# Refining a nanobody against a DUF551 protein

The target is a DUF551 domain-containing protein from Aggregatibacter actinomycetemcomitans, and the sequence used may be one domain of it.

Target sequence: MAKNNGWIKCSDRLPENWSEVLFAIKTSESESGWLIRTGSYFDDGLEFCSFDGVQFEGVTHWKPLPKPPIDYLL

Starting nanobody: EVQLVESGGGLVQPGRSLTLSCAASGSTISGLVMGWYRQAPGKQRELVAAIKRRSTYYADSVKGRFTISRDNAKNSIYLQMNSLRPEDTALYYCARILSFVYGLVYWGQGTQVTVSS

Modelled complex:
């Protein structure tokens, strides 16, 4: 099992510009305590945006976006 | 929903320049990831350039020759293509890009660029 389930603290390292990532925000509104979204990171505004263009504040963790499955292509 | 109309394609000689335009309607594009794709005959569609606000991205094959830009007042993006080569021949598509990795892209009908001597 990867350390911290593969999540990287934004305080430790931000993604590269234009990276597509999973990102996480702490919240009391879910059982896990986390809101998790997919989207992109842009370094000119230090911003995480979901793919539909919504900018999110308070992102504390991110991890690389998983690649799509390939088994139906084999 | 955003509608995208490309223009500015044509036949040009190698080494010449051409500017493509993309007018967007139905929604403001100023905060969106926009870009240009191209598809040469017999090849898969490939990303050429992308822009979000001031941040830009270019395919290695076009770096230093192509420039993407945005005009918010005209709700449009542009692709300035300098030092054109025959391998730049393709149908060029303006695109609204949601995800590169997952290929979530909406594009218009395209404009043909042909570079031949």

The site combines target strand residues Trp18, Glu20 and Cys49 with loops bearing acidic residues, including Asp44 and Glu47, and nonpolar ones such as Phe42, Leu46, Phe51, Leu65 and Pro68. The nanobody meets it mainly through its second and third binding loops, CDR2 and CDR3. Numbering is sequential along each chain. Nothing here has been measured, and all structures and outcomes are computed predictions.

Trial 1. The mutation S99M, in CDR3, comes out far behind the starting design in the prediction. Ser99 hydrogen-bonds to target Glu20 and rests against target Phe51, whereas the variant cannot be placed reliably on the target. Methionine lacks the hydroxyl and may be too large for the space. The starting design remains the running best.

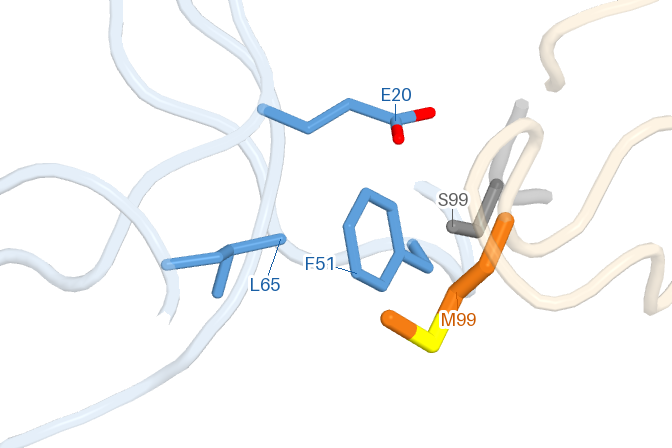
S99M is shown with the old side chain in gray, the new one in orange, and target Glu20, Phe51 and Leu65 in blue. In every panel, a dashed line is a polar contact in that particular model; the description keeps to bonds found in a majority of the models.

Trial 2. Together, I51M in CDR2 and R96Y in CDR3 fall behind in the prediction. Ile51 only grazes target Trp18, and Arg96 only grazes target Phe51 and Asp52, yet the variant has no dependable binding position. Such light contacts do not explain the result.

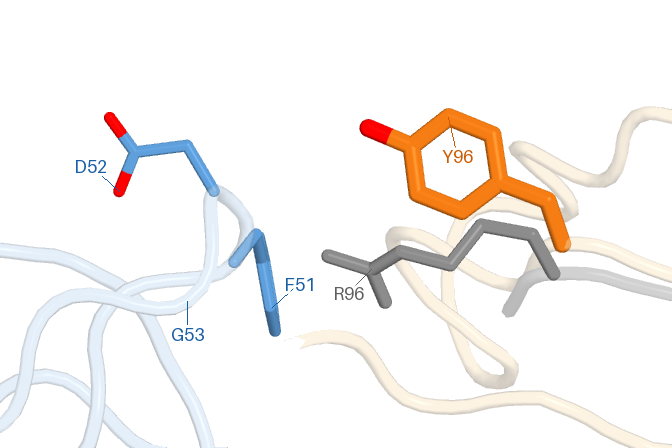
R96Y is shown with target Phe51, Asp52 and Gly53.

Trial 3. The CDR2 mutations K52M and T56E come out ahead in the prediction, and both enter the running best. Lys52 lies against target Trp18 and Phe42 and forms a salt bridge with target Glu47. Methionine gives up the bridge but keeps both aromatic contacts and reaches target Leu46 and Cys49. Binder position 56 brushes Trp18 before and after, while binder Arg96 gains a hydrogen bond to the backbone of target Phe51. A flexible, uncharged chain plausibly suits the nonpolar patch, although this trial does not separate the two mutations.

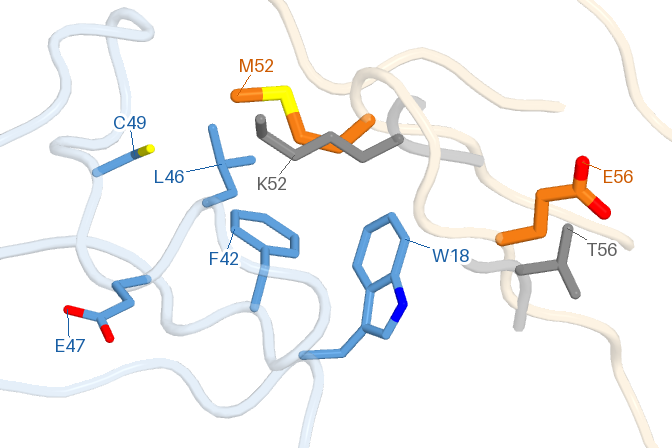
K52M and T56E are shown with target Trp18, Phe42, Leu46, Glu47 and Cys49.

Trial 4. With F100R in CDR3, the prediction is about level, and the running best keeps Phe100. Arginine loses phenylalanine's packing against target Glu20 but retains the backbone hydrogen bond to it. It also still lies against target Trp18 and adds a hydrogen bond to that residue's backbone. These changes, along with shifts elsewhere, appear to cancel.

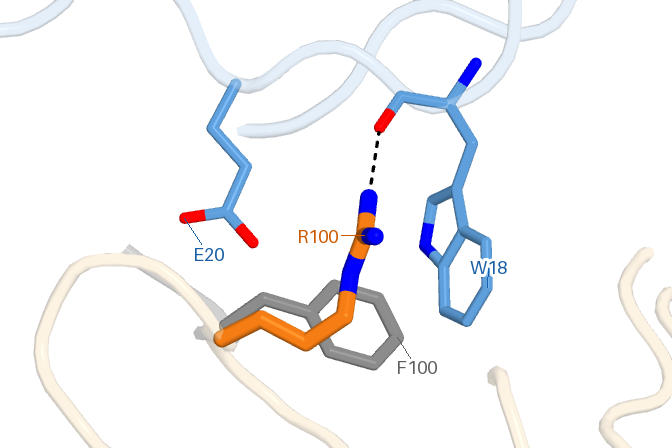
F100R is shown with target Trp18 and Glu20.

Trial 5. A50I, in CDR2, lands far behind in the prediction. The methyl group of Ala50 sits against target Trp18, and with isoleucine no convincing complex emerges. A branched side chain probably crowds the indole ring.

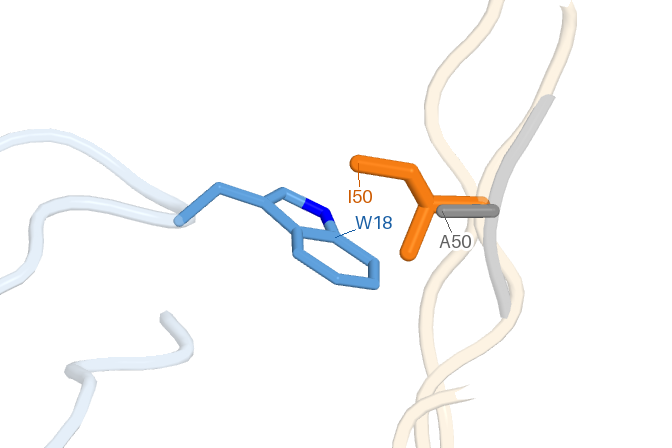
The A50I variant is laid onto the earlier design's pose beside target Trp18.

Trial 6. Pairing A50M with E56L in CDR2 puts the design behind in the prediction. Met50 keeps the contact with target Trp18, and Leu56 remains marginal, but binder Phe100 loses its packing against target Glu20. Flexible methionine may fit more easily than isoleucine while still disturbing the interface, though E56L could also contribute.

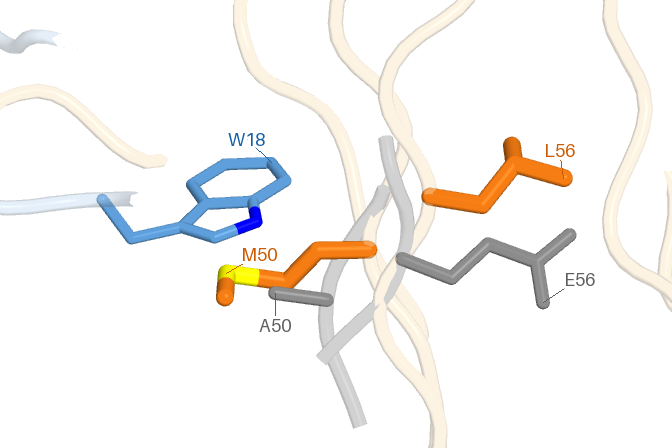
A50M and E56L are shown with target Trp18.

Trial 7. Y57D in CDR2 and S99R in CDR3 come out far behind in the prediction. Beforehand, Tyr57 leans on target Trp18 and Ser99 bonds to target Glu20; afterward, the nanobody's placement is uncertain. Arginine complements Glu20 in charge but may be too bulky, and aspartate is a poor partner for an aromatic face. Either could be responsible.

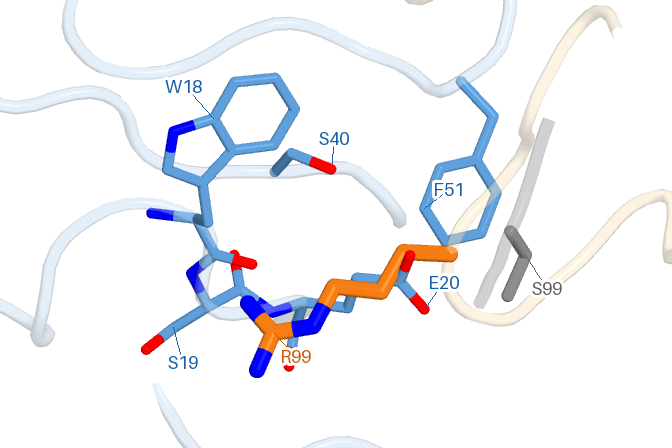
S99R is laid onto the earlier design's pose near target Trp18, Glu20 and Phe51.

Trial 8. Y57K comes out far ahead in the prediction and joins K52M and T56E in the running best. Lysine lies against target Trp18, as tyrosine does, and binder Arg53 gains a salt bridge with target Asp44. Lysine's hydrocarbon stem can cover an indole ring, and its positive charge may suit both that ring and the acidic site. The new bridge suggests that part of the benefit is indirect.

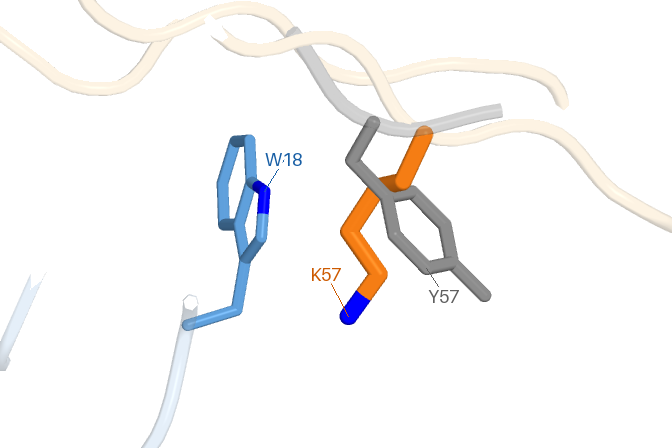
Y57K is shown with target Trp18.

Trial 9. The CDR3 mutation L98V leaves the prediction essentially unchanged and is not kept. Leu98 skims target Glu20 and Phe51, while valine settles against Phe51. The closer contact brings no evident advantage.

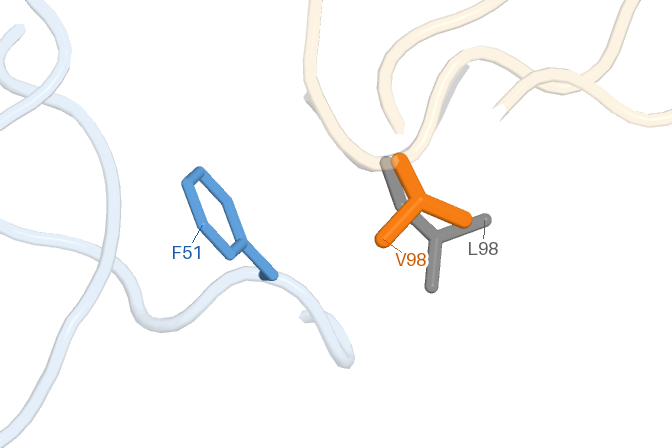
L98V is shown with target Phe51.

Trial 10. In CDR2, S55R finishes behind in the prediction. Ser55 touches target Trp18. Arginine keeps that contact, reaches target Phe42, and forms salt bridges with target Asp44 and Glu47, but binder Tyr102 loses its packing against target Pro68. Salt bridges carry a cost in displaced water, and these may not repay the loss in CDR3.

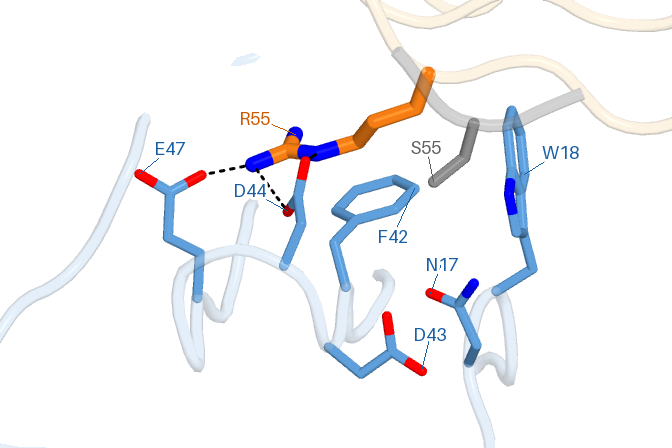
S55R is shown with target Trp18, Phe42, Asp44 and Glu47.

Trial 11. Combining G31K in CDR1 with Y102S in CDR3 leaves the design far behind in the prediction. Binder position 31 hardly meets target Gly53 in either form. Tyr102, however, covers target Leu65 and Pro68 and hydrogen-bonds to the backbone of target Pro66, while serine holds no lasting contact. Binder Arg53 also shifts from target Asp44 and Leu46 to Glu47. Losing the tyrosine is the likelier cause, though it is not isolated here.

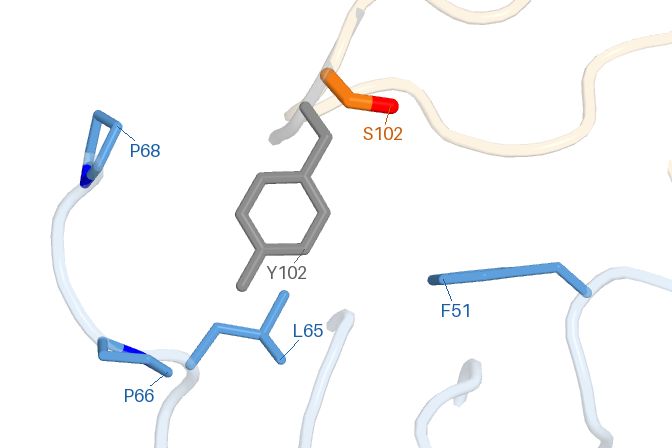
Y102S is shown with target Phe51, Leu65, Pro66 and Pro68.

Trial 12. M52A trails the running best in the prediction. Alanine still touches target Trp18 and Phe42 but cannot reach target Cys49, and binder Arg53 lets go of target Asp44 and Leu46. New contacts elsewhere, including a salt bridge from binder Arg54 to target Glu47, do not compensate. Methionine's length thus seems useful in this part of CDR2.

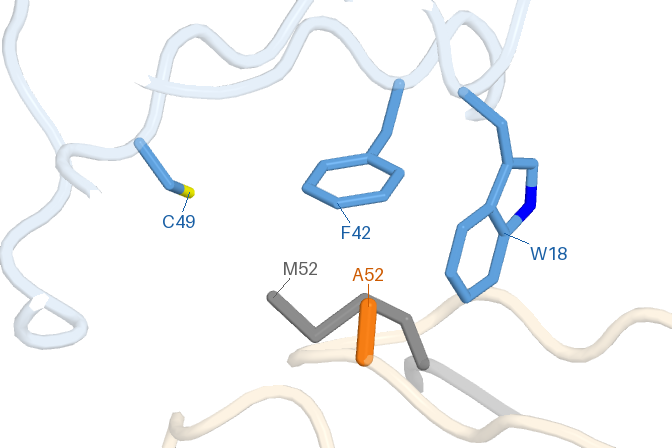
M52A is shown with target Trp18, Phe42 and Cys49.

Trial 13. On its own, Y102H comes out far behind in the prediction. Histidine only brushes target Glu20 and Leu65, losing tyrosine's packing and its hydrogen bond to target Pro66. Binder Arg53 again moves to target Glu47. A smaller, more polar ring apparently cannot replace tyrosine's broad surface and terminal hydroxyl.

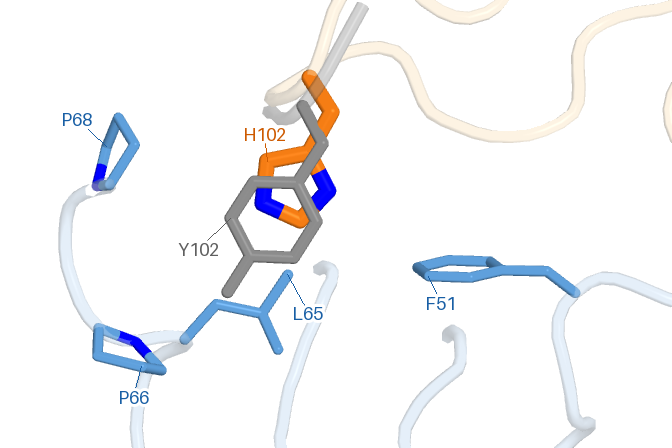
Y102H is shown with target Phe51, Leu65, Pro66 and Pro68.

Trial 14. G31E roughly ties with the running best in the prediction and is not carried forward. Glutamate, like glycine, makes only glancing contact with target Gly53. This tolerance at the edge of CDR1 supports the reading that Y102S drives the result of trial 11.

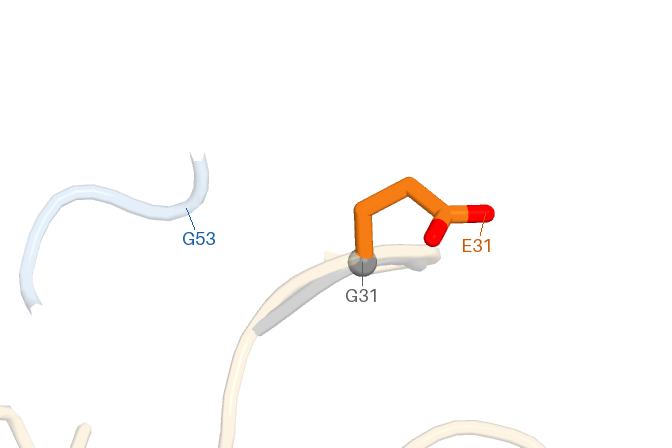
G31E is shown with target Gly53.

Trial 15. The prediction places V33A, in CDR1, behind the running best. Val33 presses against target Trp18, whereas alanine has no consistent target contact. Shortening the side chain probably leaves part of the indole uncovered.

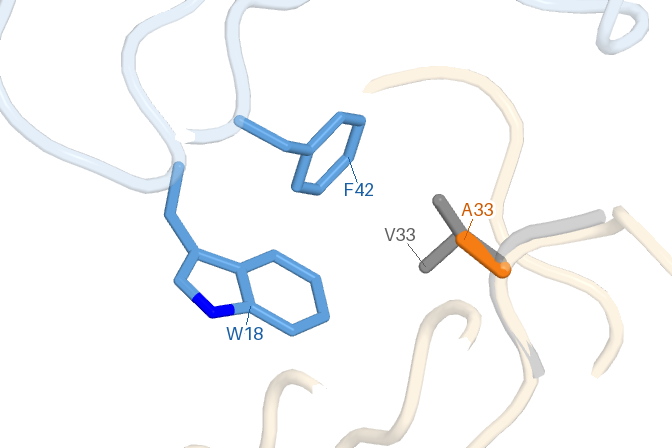
V33A is shown with target Trp18 and Phe42.

Trial 16. With L32Y in CDR1 and I51W in CDR2, the design falls far behind in the prediction. Leu32 lightly touches target Asp52 and Gly53, and Ile51 lightly touches target Trp18. The variant finds no reliable position, so contacts offer no explanation, although the large rings might distort the nanobody's own loops.

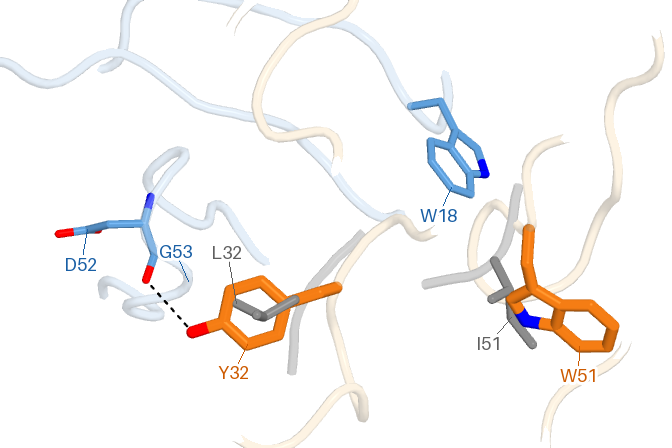
L32Y and I51W are shown with target Trp18, Asp52 and Gly53.

Trial 17. M52I and F100K together come out far behind in the prediction. Lys100 preserves phenylalanine's contacts with target Trp18 and Glu20. Ile52 keeps target Trp18 and Phe42 but misses Cys49, and among other shifts, binder Arg96 loses its hydrogen bond to target Phe51. Since binder position 100 tolerates arginine, suspicion falls on the shorter, branched isoleucine, without clearing lysine.

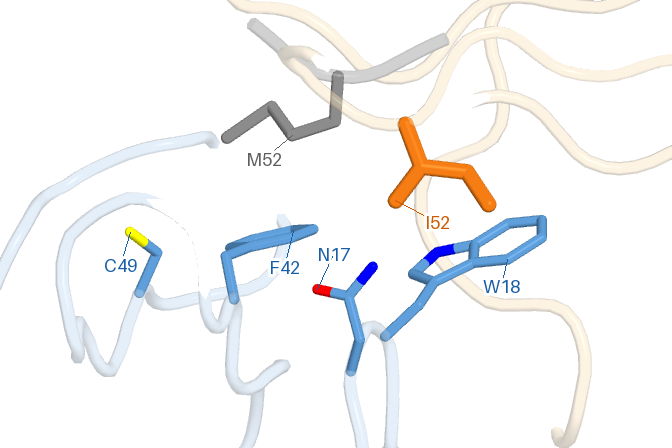
M52I is shown with target Asn17, Trp18, Phe42 and Cys49.

Trial 18. The adjacent CDR2 mutations M52L and R53L end up far behind in the prediction. Leu52 contacts target Trp18, Phe42 and Leu46 but not Cys49. Leu53 rests against target Asp44 and Leu46 but cannot form arginine's salt bridge. Both the lost reach and the nonpolar group beside a carboxylate could be costly.

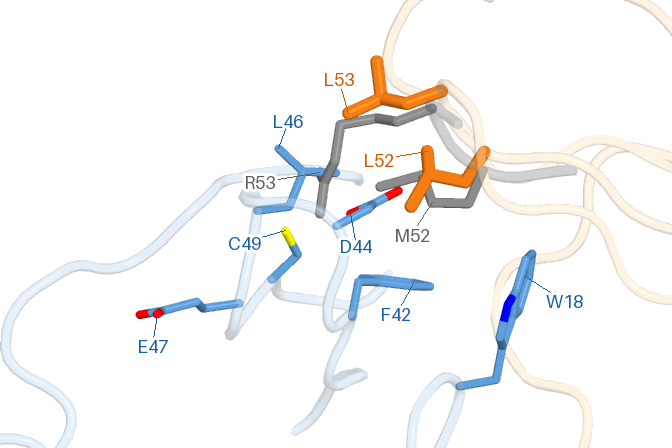
M52L and R53L are shown with target Trp18, Phe42, Asp44, Leu46 and Cys49.

Trial 19. In CDR3, S99V with Y102I comes out far behind in the prediction. The pair removes the hydroxyls that bond to target Glu20 and the backbone of target Pro66, and no trustworthy arrangement results. Nonpolar bulk seems a poor substitute, though the two effects cannot be separated.

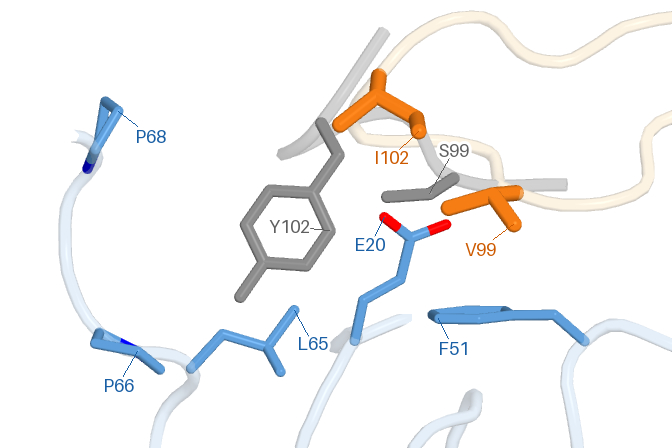
Y102I and S99V are shown with target Glu20, Phe51, Leu65, Pro66 and Pro68.

The best design overall is that of trial 8, carrying K52M, T56E and Y57K. It comes out far ahead of the start in the prediction, and its interface is modelled with moderate confidence.

Final nanobody: EVQLVESGGGLVQPGRSLTLSCAASGSTISGLVMGWYRQAPGKQRELVAAIMRRSEKYADSVKGRFTISRDNAKNSIYLQMNSLRPEDTALYYCARILSFVYGLVYWGQGTQVTVSS

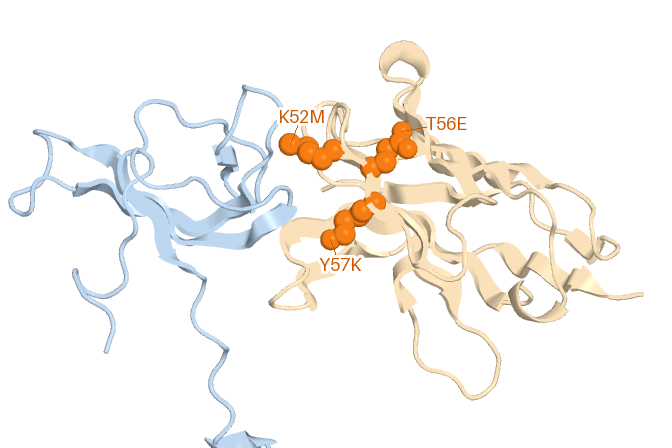
The final complex is shown with the target in pale blue, the binder in pale orange and the changed side chains as orange spheres.

The predictions favor a binder that surrounds target Trp18 with closely fitted side chains: a small alanine at 50, valine at 33, and lysine in preference to tyrosine at 57. At binder position 52 they favor methionine, the only residue tried there that reaches target Cys49, beside an Arg53 that pairs with target Asp44. In CDR3 they favor a small hydrogen-bonding serine at 99 for target Glu20, which the backbone of binder residues 100 and 101 also holds, and tyrosine at 102 for target Leu65, Pro66 and Pro68.

Binder positions 31, 98 and 100 each accept a substitution with little predicted effect. The changes to avoid are added bulk at 50 or 99, shorter side chains at 33 or 52, replacement of Tyr102, and arginine at 55, whose extra salt bridges do not improve predicted binding.